Side-chain replacements in a minibinder against a DUF3800 protein

The target is a DUF3800 domain-containing protein from Micrococcales.

Target sequence: MSEKYFAYVDETGDLGDLSVSPKASPHFGMAAILFPASAAGDVRRMITDLKDEFRVPHDKPFSWKEYVRDHDRRLHVADHLSMLDKVQAIYVYTDKAAVTEGTYTTERGALYNYVAGKMLKNILWAARNSGVKKGDLTIRFSHVKGFDHDSVSRPYLETTLPAQQSLPMELLDSLQWVAATKYRESDVADLFAGCLNEALRPGRYGHVEGRYLRTVWPRVRGVENCTNASNYCAVLPGFMAMPNYKVISPGWFPCPDCPKIK

Starting binder sequence: MSFLLEVAALPSRSESIRAFQRIMRDRFDRLERDLRQRFGDSDARVLIALDPFQDQRQDQLSLLLDALNTGDTSPLRRR

Here is the predicted structure of the unmutated complex.
Amino acid sequence: MSEKYFAYVDETGDLGDLSVSPKASPHFGMAAILFPASAAGDVRRMITDLKDEFRVPHDKPFSWKEYVRDHDRRLHVADHLSMLDKVQAIYVYTDKAAVTEGTYTTERGALYNYVAGKMLKNILWAARNSGVKKGDLTIRFSHVKGFDHDSVSRPYLETTLPAQQSLPMELLDSLQWVAATKYRESDVADLFAGCLNEALRPGRYGHVEGRYLRTVWPRVRGVENCTNASNYCAVLPGFMAMPNYKVISPGWFPCPDCPKIK
Amino acid sequence: MSFLLEVAALPSRSESIRAFQRIMRDRFDRLERDLRQRFGDSDARVLIALDPFQDQRQDQLSLLLDALNTGDTSPLRRR
Repeated sequence: MSEKYFAYVDETGDLGDLSVSPKASPHFGMAAILFPASAAGDVRRMITDLKDEFRVPHDKPFSWKEYVRDHDRRLHVADHLSMLDKVQAIYVYTDKAAVTEGTYTTERGALYNYVAGKMLKNILWAARNSGVKKGDLTIRFSHVKGFDHDSVSRPYLETTLPAQQSLPMELLDSLQWVAATKYRESDVADLFAGCLNEALRPGRYGHVEGRYLRTVWPRVRGVENCTNASNYCAVLPGFMAMPNYKVISPGWFPCPDCPKIK
Repeated sequence: MSFLLEVAALPSRSESIRAFQRIMRDRFDRLERDLRQRFGDSDARVLIALDPFQDQRQDQLSLLLDALNTGDTSPLRRR
């Protein structure tokens, strides 16, 4: 009997067009968690316990933006995320300012599908590499308000993209878009996305905070123990940055123990 | 024989992954340099042209890891 796997995906940044909205985020990205069904209880229990500790109503999502606002809370949450040893984190994001005008960055549907497509591919390969069998993977993206995913995204992800590339689509049982309130596991994806956001978006003093992302980095899908002194981190399987990874400022990135970064 | 087959044939998983990473960095650096000479150092078209390479690199890494995990290198022959 093969084991079921689940992926939950949440966004960071926004789909706003920088050319017409100065308040739009310079980034749009996604964080996914991938885990076997046997780990789902631990994932959900962590959220329930954190909600109790932070006195968050159980009918509210445990939102990074809403409830995890100060440094001590953020470190505490990141530590808990890092201990989910059966969970793989996968990041995909794009720097909208660096990915030219008149392309996918100026239309919400195109931008979403570009990033979601990269995320789908990375999830599928992570599942394949984890031993997931035919029909055992469910992927749940967070629903974007005002966006008709079934007409805009599903044809692209299920038909167009797989027709262009050899992807292990046979693993996929279900591809869904779900409300933020439906699954506690979506809250965990939101928290991973928050860790990335803090590393990308300068705070009030003009600096990014990479410490939370560094803390959860052991969960990011990678190759075990970098043994290469020169560390060519552009090929990290759990982190895909468009146009390239060098837009992340922290010196430890992408590998905390990298000789070239120290 | 594709470079993925040659890389997968190295004595260990760690050596295969390191060789892949080195080859892809070298190819990326050459491609980036050539594109910057063609379009200019600050031209956004350089970044657009690099996107398919990064996409292909992720796919190739995934295929390599699958072959190393399963011991089946037949999918690598199409590369």

All structures and binding effects here are computed rather than measured, and may be mistaken.

Introducing serine 62 to asparagine into the binder's third helix raises its predicted affinity. Both residues rest against target Trp125, but the longer amide also hydrogen-bonds to target Arg221. The binder shifts, and its second helix gains contacts with target Asn244 and Lys246, so the benefit may be partly indirect. This candidate becomes the reference, the best design so far, on which further replacements are made.

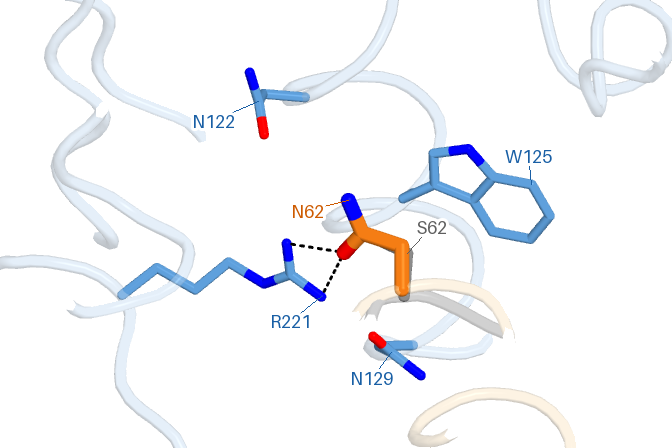
Serine 62 to asparagine near target Trp125 and Arg221, with the old side chain gray, the new one orange and target residues blue. Throughout, dashed lines are the polar contacts of just the one model drawn; some don't hold up in repeat predictions, and the text doesn't count them.

With serine 14 to arginine and glutamine 54 to asparagine, the binder's modelled hold tightens. Arg14, in the second helix, finds no stable partner. In the third helix, Gln54 only grazes a target loop, whereas the shorter Asn54 hydrogen-bonds to the backbone of target Ala241 and Pro243 and lies against Asn244. That fit is a plausible source of the gain, although neither replacement is tried alone. Both enter the reference.

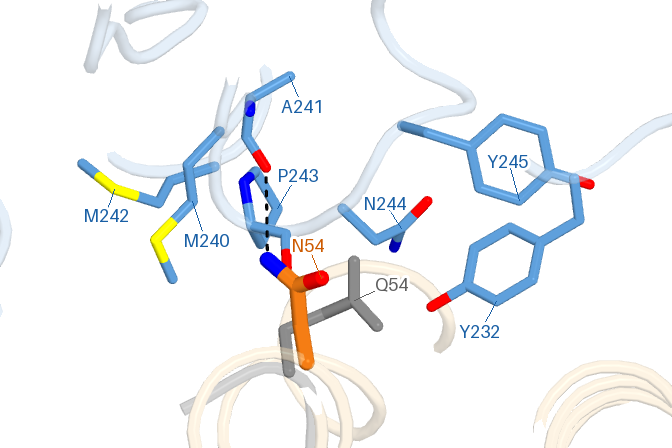
Glutamine 54 to asparagine beside target Ala241, Pro243 and Asn244.

Following leucine 50 to histidine and aspartate 59 to lysine, both in the third helix, the complex shows greatly impaired predicted binding. His50 turns a packing contact with target Asn244 into a hydrogen bond, but Lys59 loses the aspartate's salt bridge to target Lys121. Placing a positive charge near that lysine is the likelier fault. The reference stands.

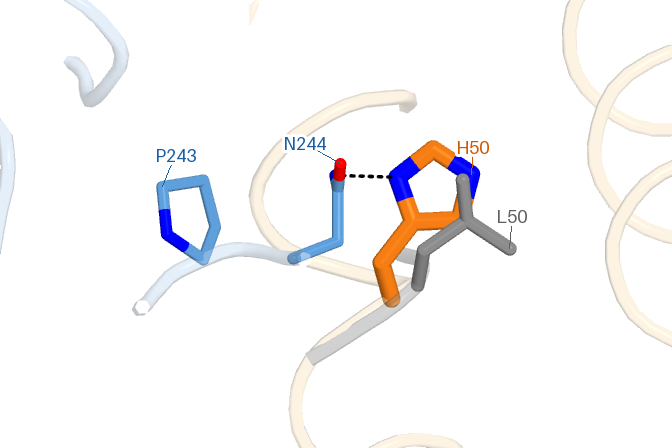
Leucine 50 to histidine beside target Pro243 and Asn244.

The next candidate carries glutamine 58 to isoleucine and is predicted to underperform the reference. Binder Gln58 hydrogen-bonds to target Asn122 and the backbone of Pro237 while touching Met240. Isoleucine cannot make those side-chain bonds and keeps only the methionine contact. This site appears to need a polar tip, and glutamine stays.

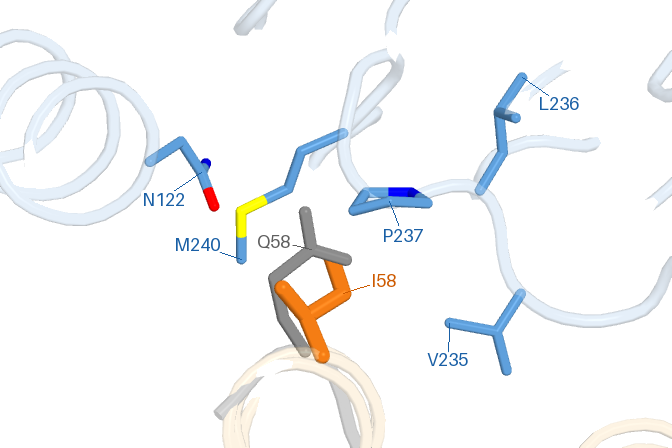
Glutamine 58 to isoleucine among target Asn122, Pro237 and Met240.

Introducing arginine 13 to methionine and leucine 65 to lysine sharply lowers the expected affinity. Position 13 of the binder merely brushes target Asn225 before and after. Lys65 gains a hydrogen bond to that asparagine, but brings positive charge near target Arg221, where leucine was neutral. Repulsion may contribute, though the contacts do not clearly explain so large a loss. Neither replacement is kept.

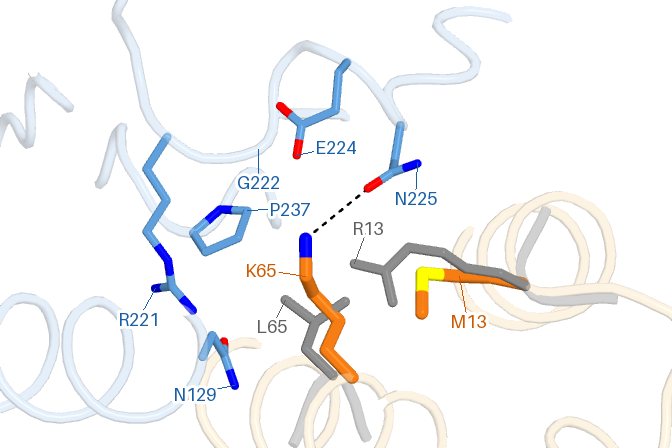
Leucine 65 to lysine and arginine 13 to methionine, with target Arg221, Asn225 and Pro237.

With glutamine 21 to tyrosine and asparagine 62 to tryptophan, the predicted hold loosens. Tyr21 gives up a hydrogen bond to target Thr227, instead meeting Tyr232 and bonding to the backbone of Val235. Trp62 spreads across target Trp125, Ala126, Asn129 and Pro237 and bonds to Asn122, but loses Arg221. The broader aromatic contact apparently fails to repay the polar links it displaces, and the reference is retained.

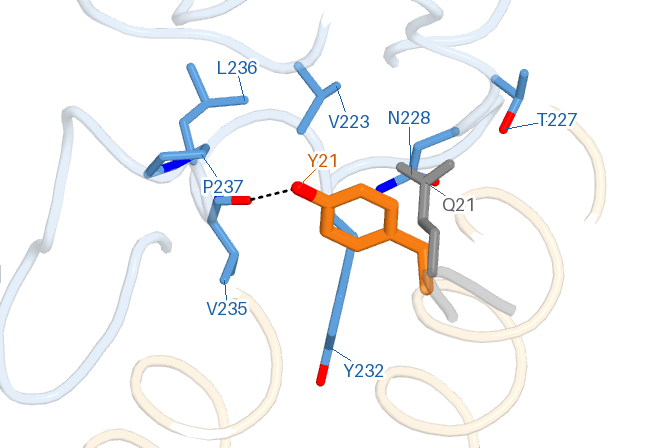
Glutamine 21 to tyrosine near target Thr227, Tyr232 and Val235.

Following leucine 61 to isoleucine and leucine 65 to glutamate, the complex shows impaired binding in the model. Glu65 forms a salt bridge with target Arg221 and a hydrogen bond to Asn225. Ile61, however, loses leucine's nonpolar contact with target Val235 and Pro237, perhaps because branching nearer the backbone shortens its reach. Either that loss or the cost of stripping water from the glutamate could outweigh the new bonds. Both leucines remain.

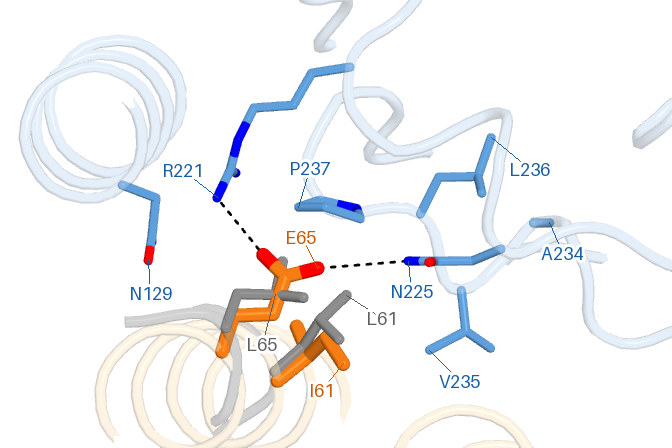
Leucine 65 to glutamate and leucine 61 to isoleucine, with target Arg221, Asn225, Val235 and Pro237.

A candidate combining glutamine 21 to arginine, phenylalanine 28 to histidine and aspartate 66 to leucine is predicted to outperform the reference. Arg21 preserves the hydrogen bond to target Thr227. Where Phe28 lay against target Tyr232, Asn244 and Lys246, His28 bonds to Asn244 and touches Tyr245. Leu66 surrenders a salt bridge with target Arg128 but lies along that residue and Asn129, bonding to the latter through its own backbone. An arginine's hydrocarbon stem can suit a nonpolar neighbor, although the credit cannot be divided here. All three replacements join the reference.

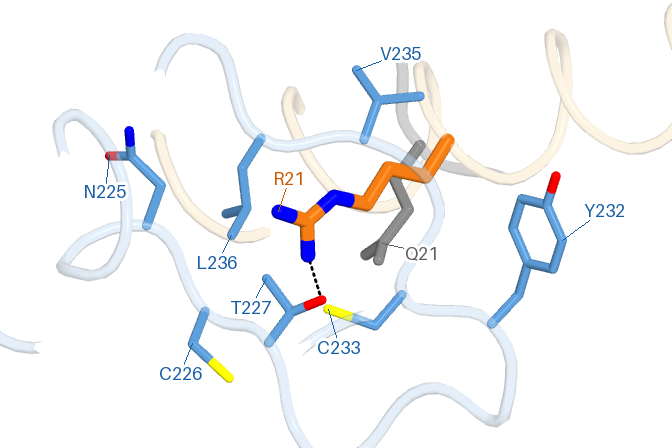
Glutamine 21 to arginine near target Thr227, Tyr232 and Val235.

Introducing arginine 13 to glutamine, isoleucine 17 to arginine and aspartate 51 to serine greatly lowers the predicted affinity. No reliable binding arrangement emerges, so only the former contacts can be read. In the reference, Arg13 bonds to target Asn225, Ile17 rests on Asn225 and Thr227, and Asp51 bonds to Tyr114 and pairs with Lys118. Serine lacks aspartate's charge and reach, which may matter, but both binding helices are altered at once. The candidate is dropped.

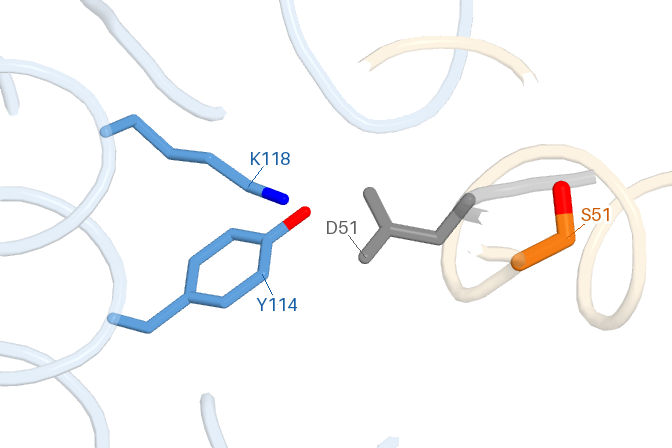
Aspartate 51 to serine near target Tyr114 and Lys118, with the variant laid onto the earlier design's pose.

With alanine 44 to glutamine, aspartate 55 to glutamine and asparagine 62 to alanine, the expected hold loosens greatly. Again the binder cannot be placed with confidence. In the reference, Ala44 touches target Glu101, Asp55 forms salt bridges with Lys118 and Lys121, and Asn62 bonds to Arg221. Neutralizing the aspartate and removing the amide plausibly cost important polar links, though neither effect is isolated. The reference stands.

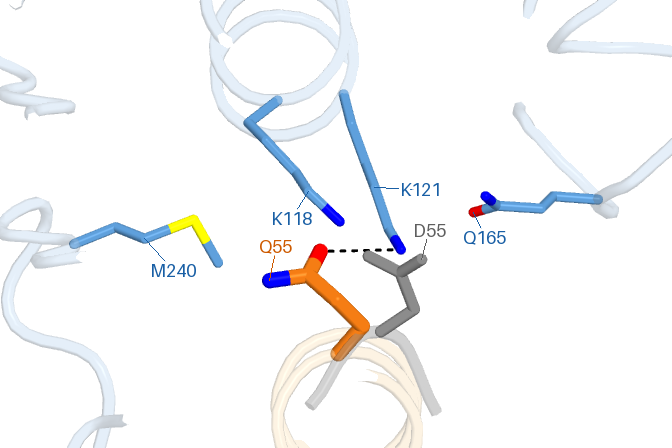
Aspartate 55 to glutamine near target Lys118, Lys121 and Gln165.

Following arginine 21 to glutamine, histidine 28 to serine and isoleucine 48 to alanine, predicted binding is essentially unchanged. Gln21 still bonds to target Thr227, suggesting that a hydrogen-bonding group suffices without a charge. Ser28 loses the bond to target Asn244, and Ala48 no longer reaches target Val99, so those contacts seem dispensable in this combination. With no gain, the reference is kept.

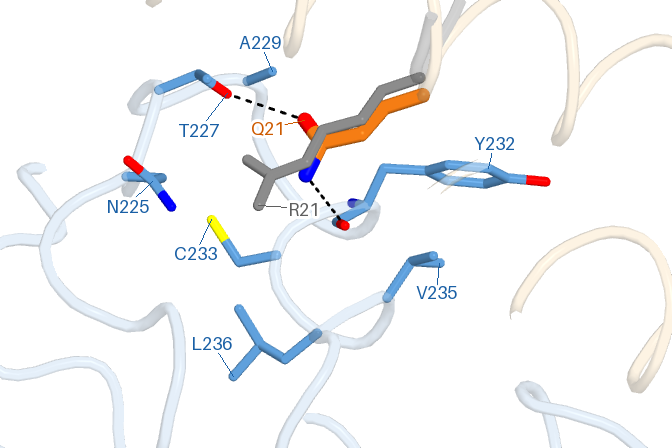
Arginine 21 to glutamine near target Thr227 and Tyr232.

The candidate with aspartate 43 to asparagine is predicted to underperform the reference. Neither side chain has a lasting target contact, so no direct interaction explains the result. The binder shifts, losing the salt bridge from its Asp29 to target Lys246 and contacts with target Glu101 and Pro243. Aspartate may help stabilize the start of the third helix, as acidic residues often do, and it stays.

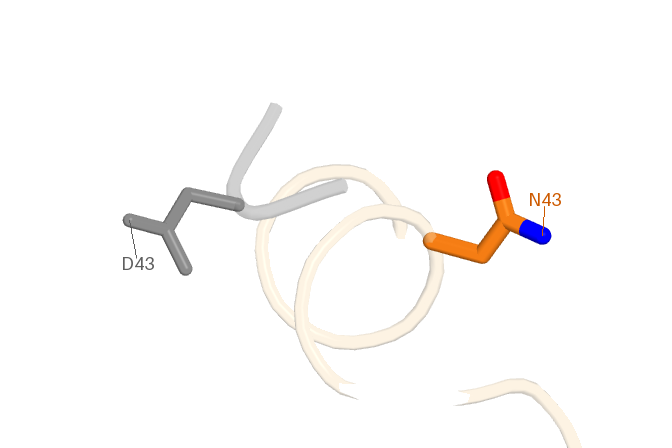
Aspartate 43 to asparagine, with the old binder laid onto the new pose and no target residue close enough to draw.

Introducing histidine 28 to serine alone keeps the computed affinity about the same. Serine abandons both the hydrogen bond to target Asn244 and the contact with Tyr245. Histidine's interactions therefore appear to add little, and are unlikely to explain the gain that accompanied its arrival. The reference retains it.

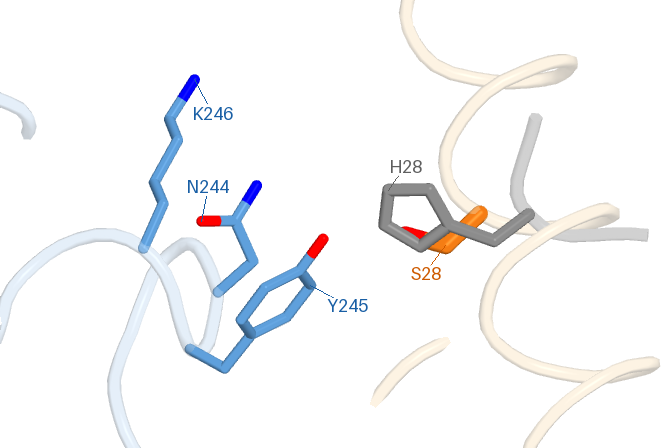
Histidine 28 to serine beside target Asn244, Tyr245 and Lys246.

With glutamate 32 to asparagine, serine 42 to alanine and arginine 57 to asparagine, the modelled hold loosens markedly. The candidate has no trustworthy placement on the target. In the reference, Glu32 pairs with target Lys246, Arg57 lies against target Val235, and Ser42 sits in a binder loop with no consistent partner. Lost charge, lost reach or a disturbed loop could each contribute. None of the replacements is adopted.

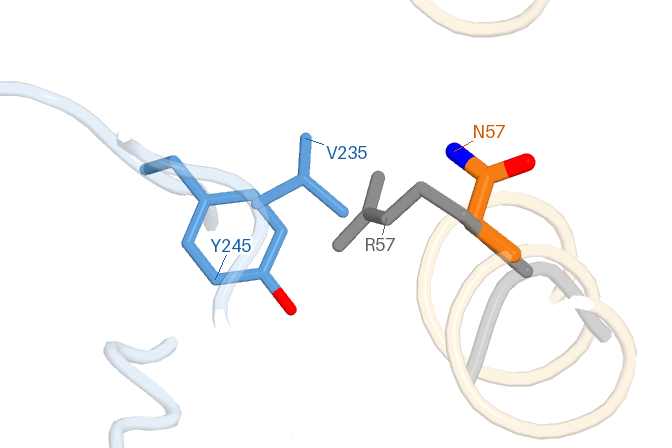
Arginine 57 to asparagine near target Val235 and Tyr245.

Following isoleucine 17 to phenylalanine and alanine 49 to glycine, the complex shows severely impaired predicted binding. Phe17 keeps contact with target Asn225 but loses Thr227, while Gly49 only skims target Pro243 and Asn244, where alanine had no stable contact. The binder moves, and its Asp51 no longer rests against target Tyr114. A bulky ring may fit poorly, and glycine may weaken the third helix. The reference stands.

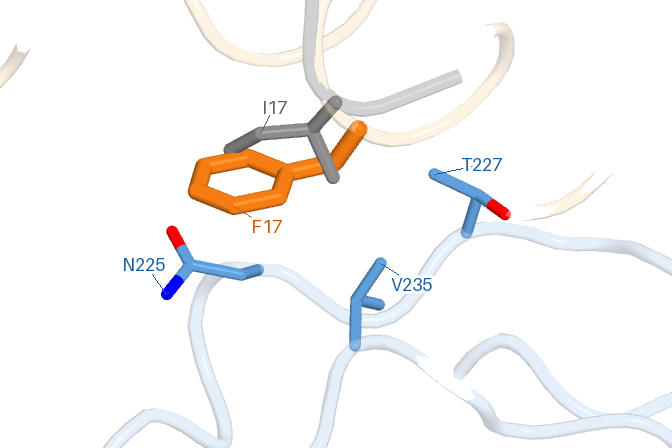
Isoleucine 17 to phenylalanine near target Asn225, Thr227 and Val235.

The best design overall is thus the reference carrying Arg14, Arg21, His28, Asn54, Asn62 and Leu66. It is predicted to bind far better than the starting binder, with a confidently modelled interface.

Final binder sequence: MSFLLEVAALPSRRESIRAFRRIMRDRHDRLERDLRQRFGDSDARVLIALDPFNDQRQDQLNLLLLALNTGDTSPLRRR

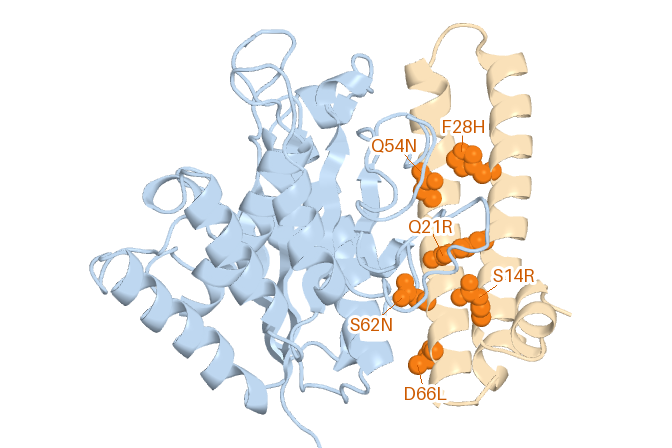
The final complex, with the target pale blue, the binder pale orange and side chains that differ from the start as orange spheres.

The predictions favor a third helix that presents acidic residues at binder positions 51, 55 and 59 to target Lys118 and Lys121. They favor amides at 54, 58 and 62, reaching the target's Pro243 backbone, Asn122 and Arg221 respectively, and leucines at 61, 65 and 66 along target Val235, Pro237 and Arg128. In the second helix, the favored pattern is isoleucine at 17, a hydrogen-bonding arginine or glutamine at 21 for target Thr227, and acids at 29 and 32 facing target Lys246. Position 28 accepts either histidine or serine.

The predictions disfavor a nonpolar residue at binder position 58 and the loss of aspartate at 43. Less certainly, because these replacements come in groups, they argue against removing interface acids, placing lysine near the target's basic residues, putting large aromatic rings at 17, 21 or 62, and introducing glycine within the third helix.